# Editing a minibinder against a DNA gyrase beta-propeller

The target is the beta-propeller domain of DNA gyrase from Veillonellaceae.

Target sequence: MTKGNQNIILATKQGMAICFSETDVRPMGRNTRGVRGISLAKDDIVIGADILAPDSQVLTVSEEGFGKRNNVDAYKVQFRGGKGVKNFKITEKTGVIVGVEVVRDTQELILITSNGIVIRTDIESIGIKKGRNTSGVKIQKLEENDKVAALDTISAHGQR

Starting binder: ESLREELKKNRPTIIKVSEDIEYLFHTEGFDDDEVEERIKRDFKDEVEDSIIDLIIYVYLRMQ

The predicted pose of the binder on its target:
């Protein structure tokens, strides 16, 4: 992949996502000096981003361990006039979003919890949802007062 | 280093940057140029400027 032409998905704590081309980051907005951006909703923040790839899915994981995938085809790259979309239905049971990653069926997911528990599961076992504004399903039951703190993936090319 | 690898390895720093941007906009009342200057100064040597650019871009677009 050559630099400067990749499509980015960026996700927020409260379940929003925005998809855009890397080339859109500059030089946009230079003419708007003094215009205050109304950013994300109060108390919402960016929690992560990844690069969209063909034949892949966007994995979204919540702090209570709910997860889902959406095919990358569900996300439209938006130019200048685009806005974010709801990417995960936040509920009291799911908690907020802690991670997003572009994944493939052949990979494994590693979750590390705040209490230091390591959870390893197959990406293909995590359901693919058609709707973006959905809560997913619990990947694994967490201990009381435990939260997902980190995630990563192991690909088939990341041989053991 | 690819952009993807920078995004993945800097996830904790991305969160901190995003928290500070939210604070500067909503509490201190900074404009976008002031936020950019402050954040790039405060996170010098912790994360590439290109990552900061991505986060600020999203804040300006999601109004």
């Amino acid at each position: 992949m050559t630099k400067g032409n990749q499509n980015i998905i960026l996700a927020t704590k409260q379940g929003m996502a925005i998809c855009f081309s890397e080339t859109d980051v500059r030089p946009m907005g230079r003419n708007t000096r003094g215009v205050r951006g109304i950013s994300l909703a109060k108390d919402d923040i960016v929690i992560g981003a990844d690069i969209l790839a063909p034949d892949s899915q966007v994995l979204t994981v919540s702090e209570e361990g709910f997860g889902k995938r959406n095919n990358v085809d569900a996300y439209k790259v938006q130019f200048r006039g685009g806005k974010g979309v709801k990417n995960f239905k936040i509920t009291e049971k799911t908690g907020v979003i802690v991670g997003v990653e572009v994944v493939r069926d052949t990979q494994e997911l590693i979750l590390i919890t705040s209490n230091g528990i390591v959870i390893r599961t197959d990406i293909e076992s995590i359901g693919i949802k058609k709707g973006r504004n959905t809560s997913g399903v619990k990947i694994q039951k967490l201990e009381e007062n435990d939260k997902v703190a980190a995630l990563d993936t192991i690909s088939a090319h990341g041989q053991r | 280093e690819s952009l993807r690898e920078e995004l993945k390895k800097n996830r904790p720093t991305i969160i901190k940057v995003s928290e500070d941007i939210e604070y500067l906009f909503h509490t201190e009342g900074f404009d976008d140029d002031e936020v950019e200057e402050r954040i790039k100064r405060d996170f010098k040597d912790e994360v590439e400027d290109s990552i900061i650019d991505l986060i600020i871009y999203v804040y300006l677009r999601m109004q």

All structures and binding effects described here are computed predictions, not measurements.

## Trial 1: Arg4Val/Arg11Asn/Ile15Met

Arg4Val/Arg11Asn/Ile15Met is predicted to strongly disfavor complex formation. In the binder's first helix, Arg4 and Arg11 form salt bridges with target Asp50 and Glu101, respectively, while Ile15 rests on target Ile47. The variant has no reliable pose. Losing both charge pairs may contribute, but the edits cannot be separated. The starting design remains the running best.

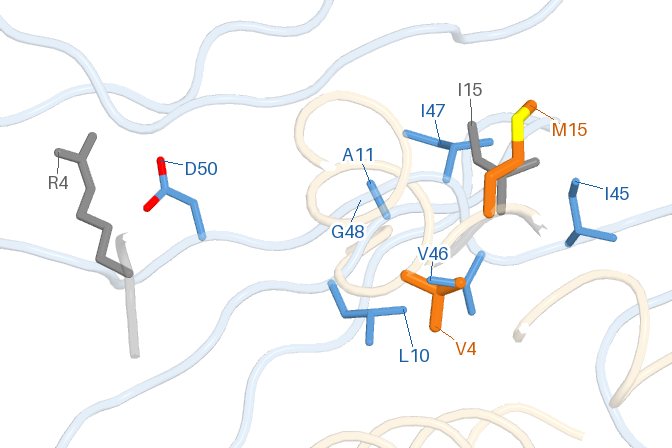
Arg4Val and Ile15Met, overlaid on the earlier pose near target Ile47 and Asp50, with old side chains gray, new ones orange and target residues blue. Dashes in these pictures mark polar contacts in a single prediction; the description keeps to bonds found in a majority of the models.

## Trial 2: Phe30Leu

In the model, the Phe30Leu variant seems to bind about as strongly as the running best. Neither side chain at this loop position steadily touches the target, and the binder keeps Phe30.

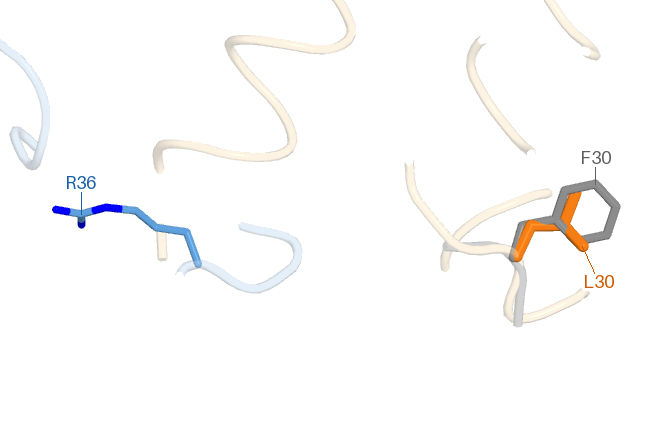
Phe30Leu, with target Arg36.

## Trial 3: Glu36Tyr/Leu54Ile

The Glu36Tyr/Leu54Ile variant is predicted to be a better binder than the running best. Position 36, in the second helix, loses its salt bridge to target Arg30 without finding another steady partner. In the third helix, Ile54 covers target Ile8, Phe20 and Val25, as leucine did. These contacts do not explain the gain, though added packing along the first helix may help. Both edits carry forward.

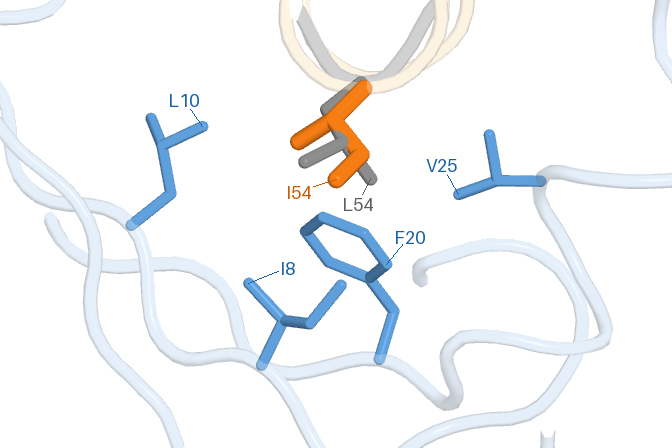
Leu54Ile, with target Ile8, Phe20 and Val25.

## Trial 4: Arg11Lys/Ile14Ser/Arg61Phe

The binder with Arg11Lys/Ile14Ser/Arg61Phe is a far weaker predicted hit than the running best. Binder Ile14 and Arg61 only graze the target, whereas Arg11 pairs with target Glu101 and hydrogen-bonds to the Leu151 backbone. The variant cannot be placed confidently. Lysine may fail to reproduce arginine's bonding geometry, although the other edits could also be responsible.

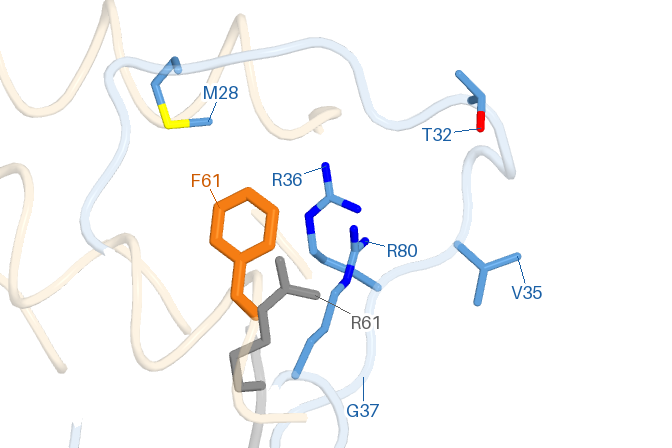
Arg61Phe, with target Met28, Arg36 and Arg80.

## Trial 5: Tyr57Ser/Arg61Gln

For the Tyr57Ser/Arg61Gln variant, the modelled interface binds about as well as before. Tyr57, in the binder's third helix, lies against target Phe20, Asp24 and Val25, a patch serine hardly reaches. Binder Gln61 gains contact with target Gly81. Gains and losses may cancel, and neither edit is kept.

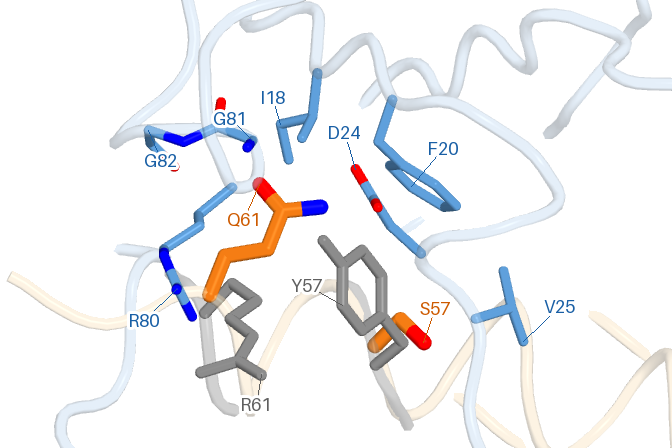
Tyr57Ser/Arg61Gln, with target Phe20, Val25 and Gly81.

## Trial 6: Ile54Thr/Leu60Met

Ile54Thr/Leu60Met is expected to heavily disfavor complex formation. Binder Ile54 sits on target Ile8, Phe20 and Val25, and Leu60 on target Met28; after the edits, no dependable pose emerges. A polar threonine on that hydrophobic patch is a plausible cause, though it is not tested alone.

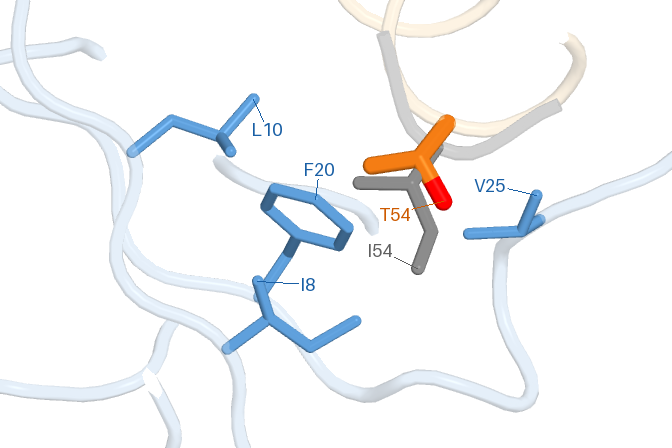
Ile54Thr, with target Ile8, Phe20 and Val25.

## Trial 7: Arg4Phe/Asp53Ser/Leu60Phe

The modelled Arg4Phe/Asp53Ser/Leu60Phe variant seems to bind far less strongly than the running best. Binder position 4 loses its salt bridge to target Asp50 and its hydrogen bond to the Val102 backbone. Binder Ser53 has no steady contact, and position 60 leaves target Met28 for Arg33, Gly37 and Ile38. The whole pose shifts, so the new contacts may reflect displacement more than improved fit.

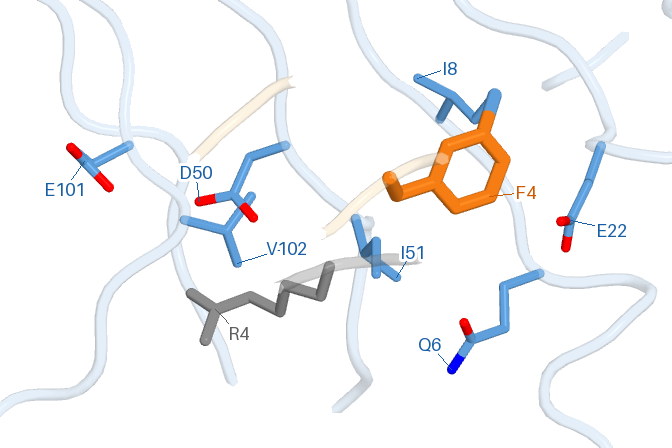
Arg4Phe, with target Ile8, Asp50 and Ile51.

## Trial 8: Tyr59His

The Tyr59His variant is computed to be a better binder than the running best. Both rings at this third-helix position lean on target Leu40, but the variant adds a backbone-to-backbone hydrogen bond with target Ser39. The smaller ring may let the chains settle closer. The edit carries forward.

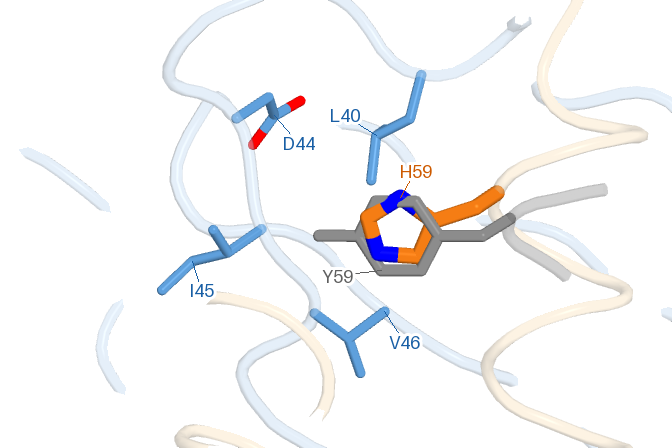
Tyr59His, with target Leu40 and Val46.

## Trial 9: Ile15Glu

The binder with Ile15Glu is predicted to be a much weaker hit than the running best. Binder Ile15 makes a hydrophobic contact with target Ile47, and the variant lacks a trustworthy pose. Burying a carboxylate there probably strips away its water without supplying a polar partner.

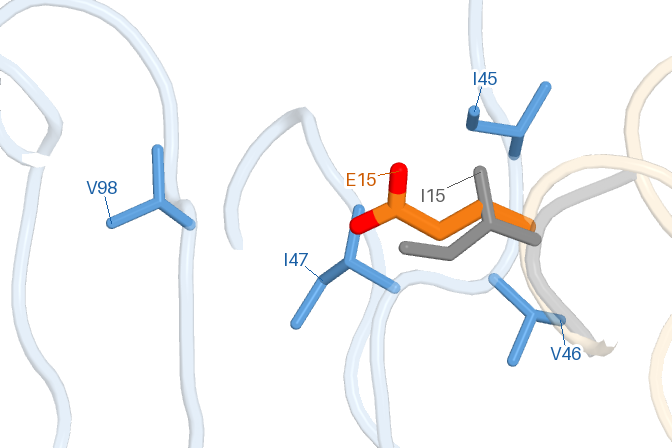
Ile15Glu, with target Ile45, Val46 and Ile47.

## Trial 10: Asp53Ile

For the Asp53Ile variant, the interface is predicted to bind far worse. Asp53, in the binder's third helix, only brushes target Val25 and Pro27, yet the variant finds no convincing placement. The contacts do not explain this result.

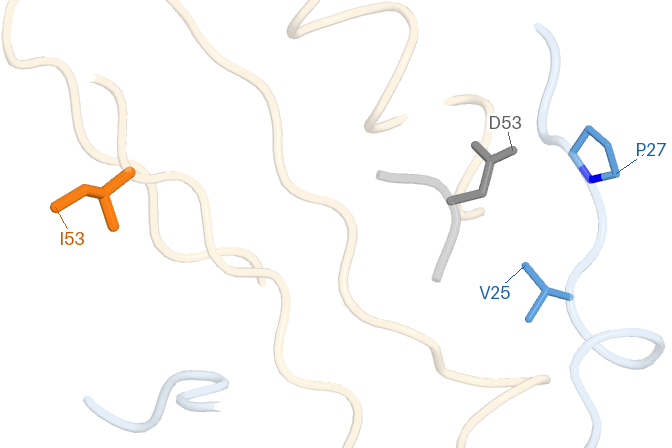
Asp53Ile, overlaid on the earlier pose near target Val25 and Pro27.

## Trial 11: Val58Phe

Val58Phe is predicted to greatly disfavor complex formation. From the third helix, valine meets target Leu10, Ile18 and Phe20. Phenylalanine loses the Phe20 contact and adds target Thr12, Leu40 and Val46. Despite its wider reach, the ring may be too bulky for the helix to sit comfortably.

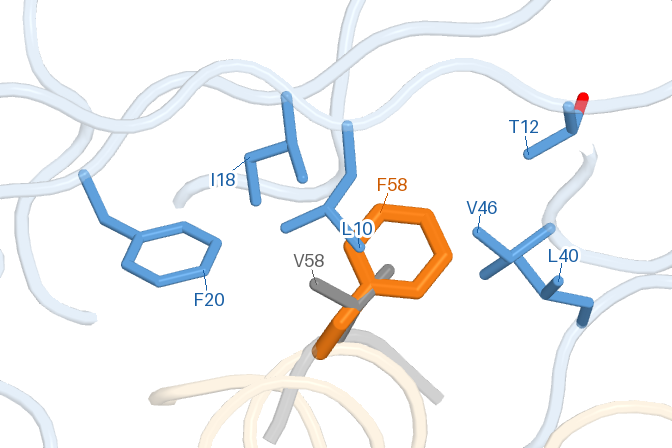
Val58Phe, with target Leu10, Ile18, Phe20 and Leu40.

## Trial 12: Val58Ala

In the prediction, the Val58Ala variant seems to bind more strongly than the running best. Alanine retains only target Leu10, while binder Ile54 also reaches that leucine and binder Met62 gains target Thr12. Together with the phenylalanine result, this suggests that a small residue lets its neighbors approach. The edit carries forward.

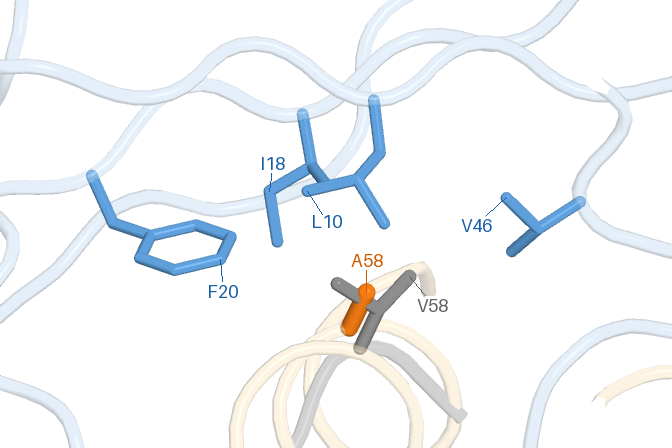
Val58Ala, with target Leu10, Ile18 and Phe20.

## Trial 13: Leu7Phe

The Leu7Phe variant is expected to be a worse binder than the running best. This first-helix leucine rests against target Ala49, Asp50 and Ile51. Phenylalanine keeps those partners and adds target Ile8, so the contacts offer no clear explanation; the rigid ring may fit less easily.

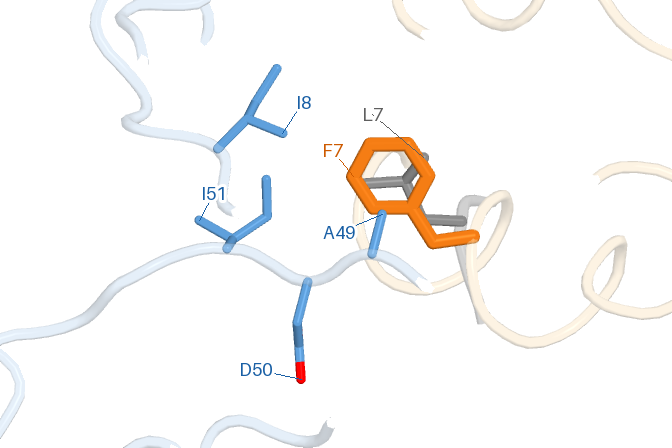
Leu7Phe, with target Ile8, Ala49, Asp50 and Ile51.

## Trial 14: Lys8Asp/Asp32Glu

The binder with Lys8Asp/Asp32Glu is a weaker computed hit than the running best. Binder position 8 loses its salt bridges to target Glu101 and Asp152, and position 32 loses its packing against target Met28. Charge reversal beside an acidic patch is a likely cost, but either edit could contribute.

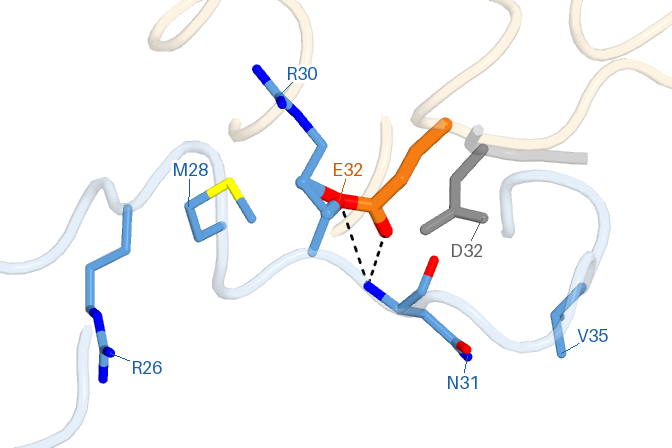
Asp32Glu, with target Met28 and Val35.

## Trial 15: Glu22Asn/Ile56Met/Arg61Asn

For the Glu22Asn/Ile56Met/Arg61Asn variant, the modelled interface binds better. Glu22, in the binder's first helix, holds a negative charge near target Asp43. Neutral asparagine instead hydrogen-bonds to the target backbone at Ala41, Lys42 and Asp44. Binder Met56 and Asn61 make only glancing contacts. Relieved repulsion is a reasonable explanation, though no variant isolates it. All three edits carry forward.

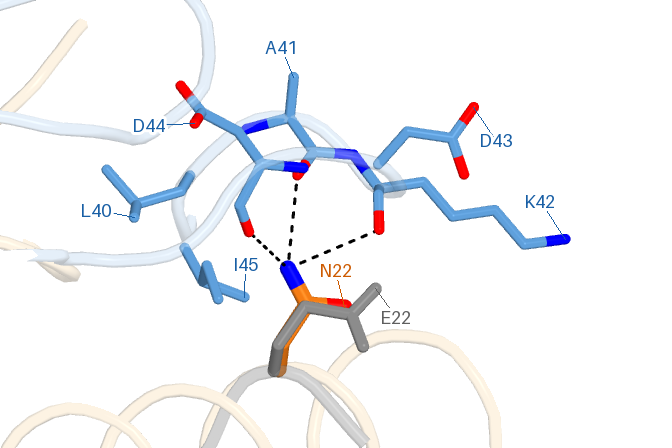
Glu22Asn, with target Ala41, Lys42, Asp43 and Asp44.

## Trial 16: Asp33Asn

Asp33Asn is predicted to leave complex formation essentially unaffected. The second-helix aspartate grazes target Met28, and asparagine skims the target loop from Met28 to Arg33. Such light contacts probably count for little, and the edit is dropped.

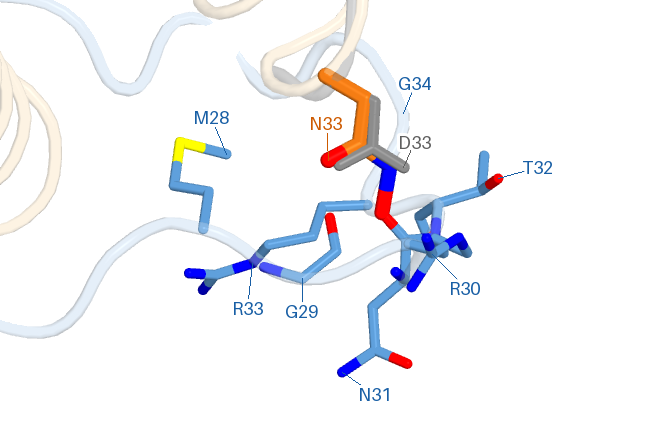
Asp33Asn, with target residues Met28 through Gly34.

## Trial 17: Ile55Phe

As modelled, the Ile55Phe variant seems to bind less strongly than the running best. The third-helix isoleucine scarcely reaches target Val46, whereas phenylalanine presses against it and Leu10. Meanwhile, binder Tyr36 loses a hydrogen bond to the target Met28 backbone, suggesting that the added bulk disturbs the fit elsewhere.

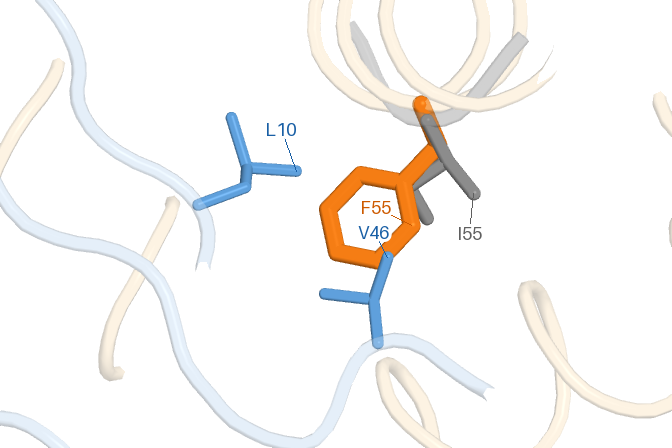
Ile55Phe, with target Leu10 and Val46.

## Trial 18: Met62Asp

The Met62Asp variant is predicted to be a worse binder than the running best. Met62, in the binder's tail, nestles among target Met16, Ala17, Ile18, Leu40 and Gly84. Aspartate merely brushes target Arg36, probably because a short, charged side chain is ill suited to that hydrophobic site.

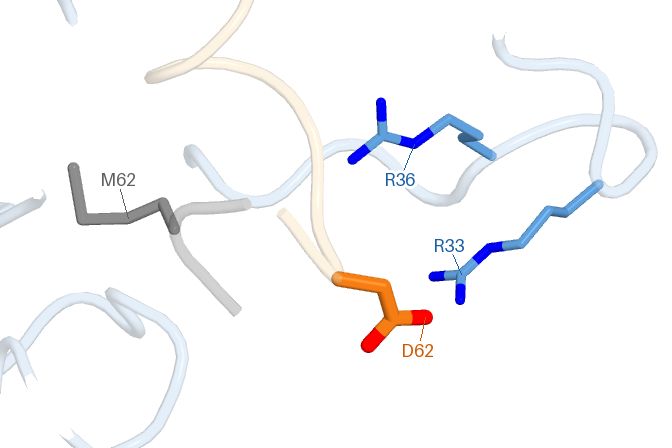
Met62Asp, with the old binder overlaid on the new pose near target Arg33 and Arg36.

## The final design

The overall best comes from trial 15 and carries Glu22Asn/Glu36Tyr/Leu54Ile/Ile56Met/Val58Ala/Tyr59His/Arg61Asn. It is predicted to bind far better than the starting design, with a confidently modelled interface.

Final binder: ESLREELKKNRPTIIKVSEDINYLFHTEGFDDDEVYERIKRDFKDEVEDSIIDIIMYAHLNMQ

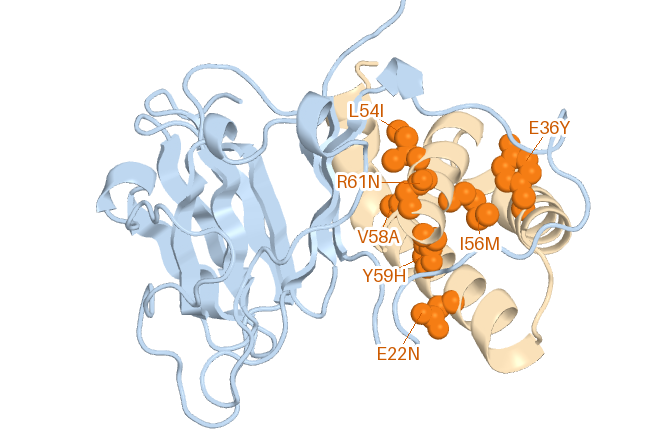
The final complex, with the target pale blue, the binder pale orange and side chains that differ from the start as orange spheres.

## What this target wants from a binder

Along the binder's first helix, the predictions favor positive charges at positions 4 and 8, facing target Asp50, Glu101 and Asp152. Keeping binder Arg11 also looks prudent, although evidence for all three comes from combined edits. Position 7 prefers leucine to phenylalanine, and position 15 suits hydrophobic isoleucine. At position 22, a neutral hydrogen-bonding side chain appears to suit the target loop around Asp43.

In the third helix and tail, the predictions favor hydrophobic Ile54 and Met62, a small Ala58, and His59 against target Leu40. They discourage acidic residues at binder positions 15 and 62, and probably 8, as well as isoleucine in place of Asp53. Phenylalanine is best avoided at positions 7, 55 and 58, where it touches more of the target yet lowers predicted binding.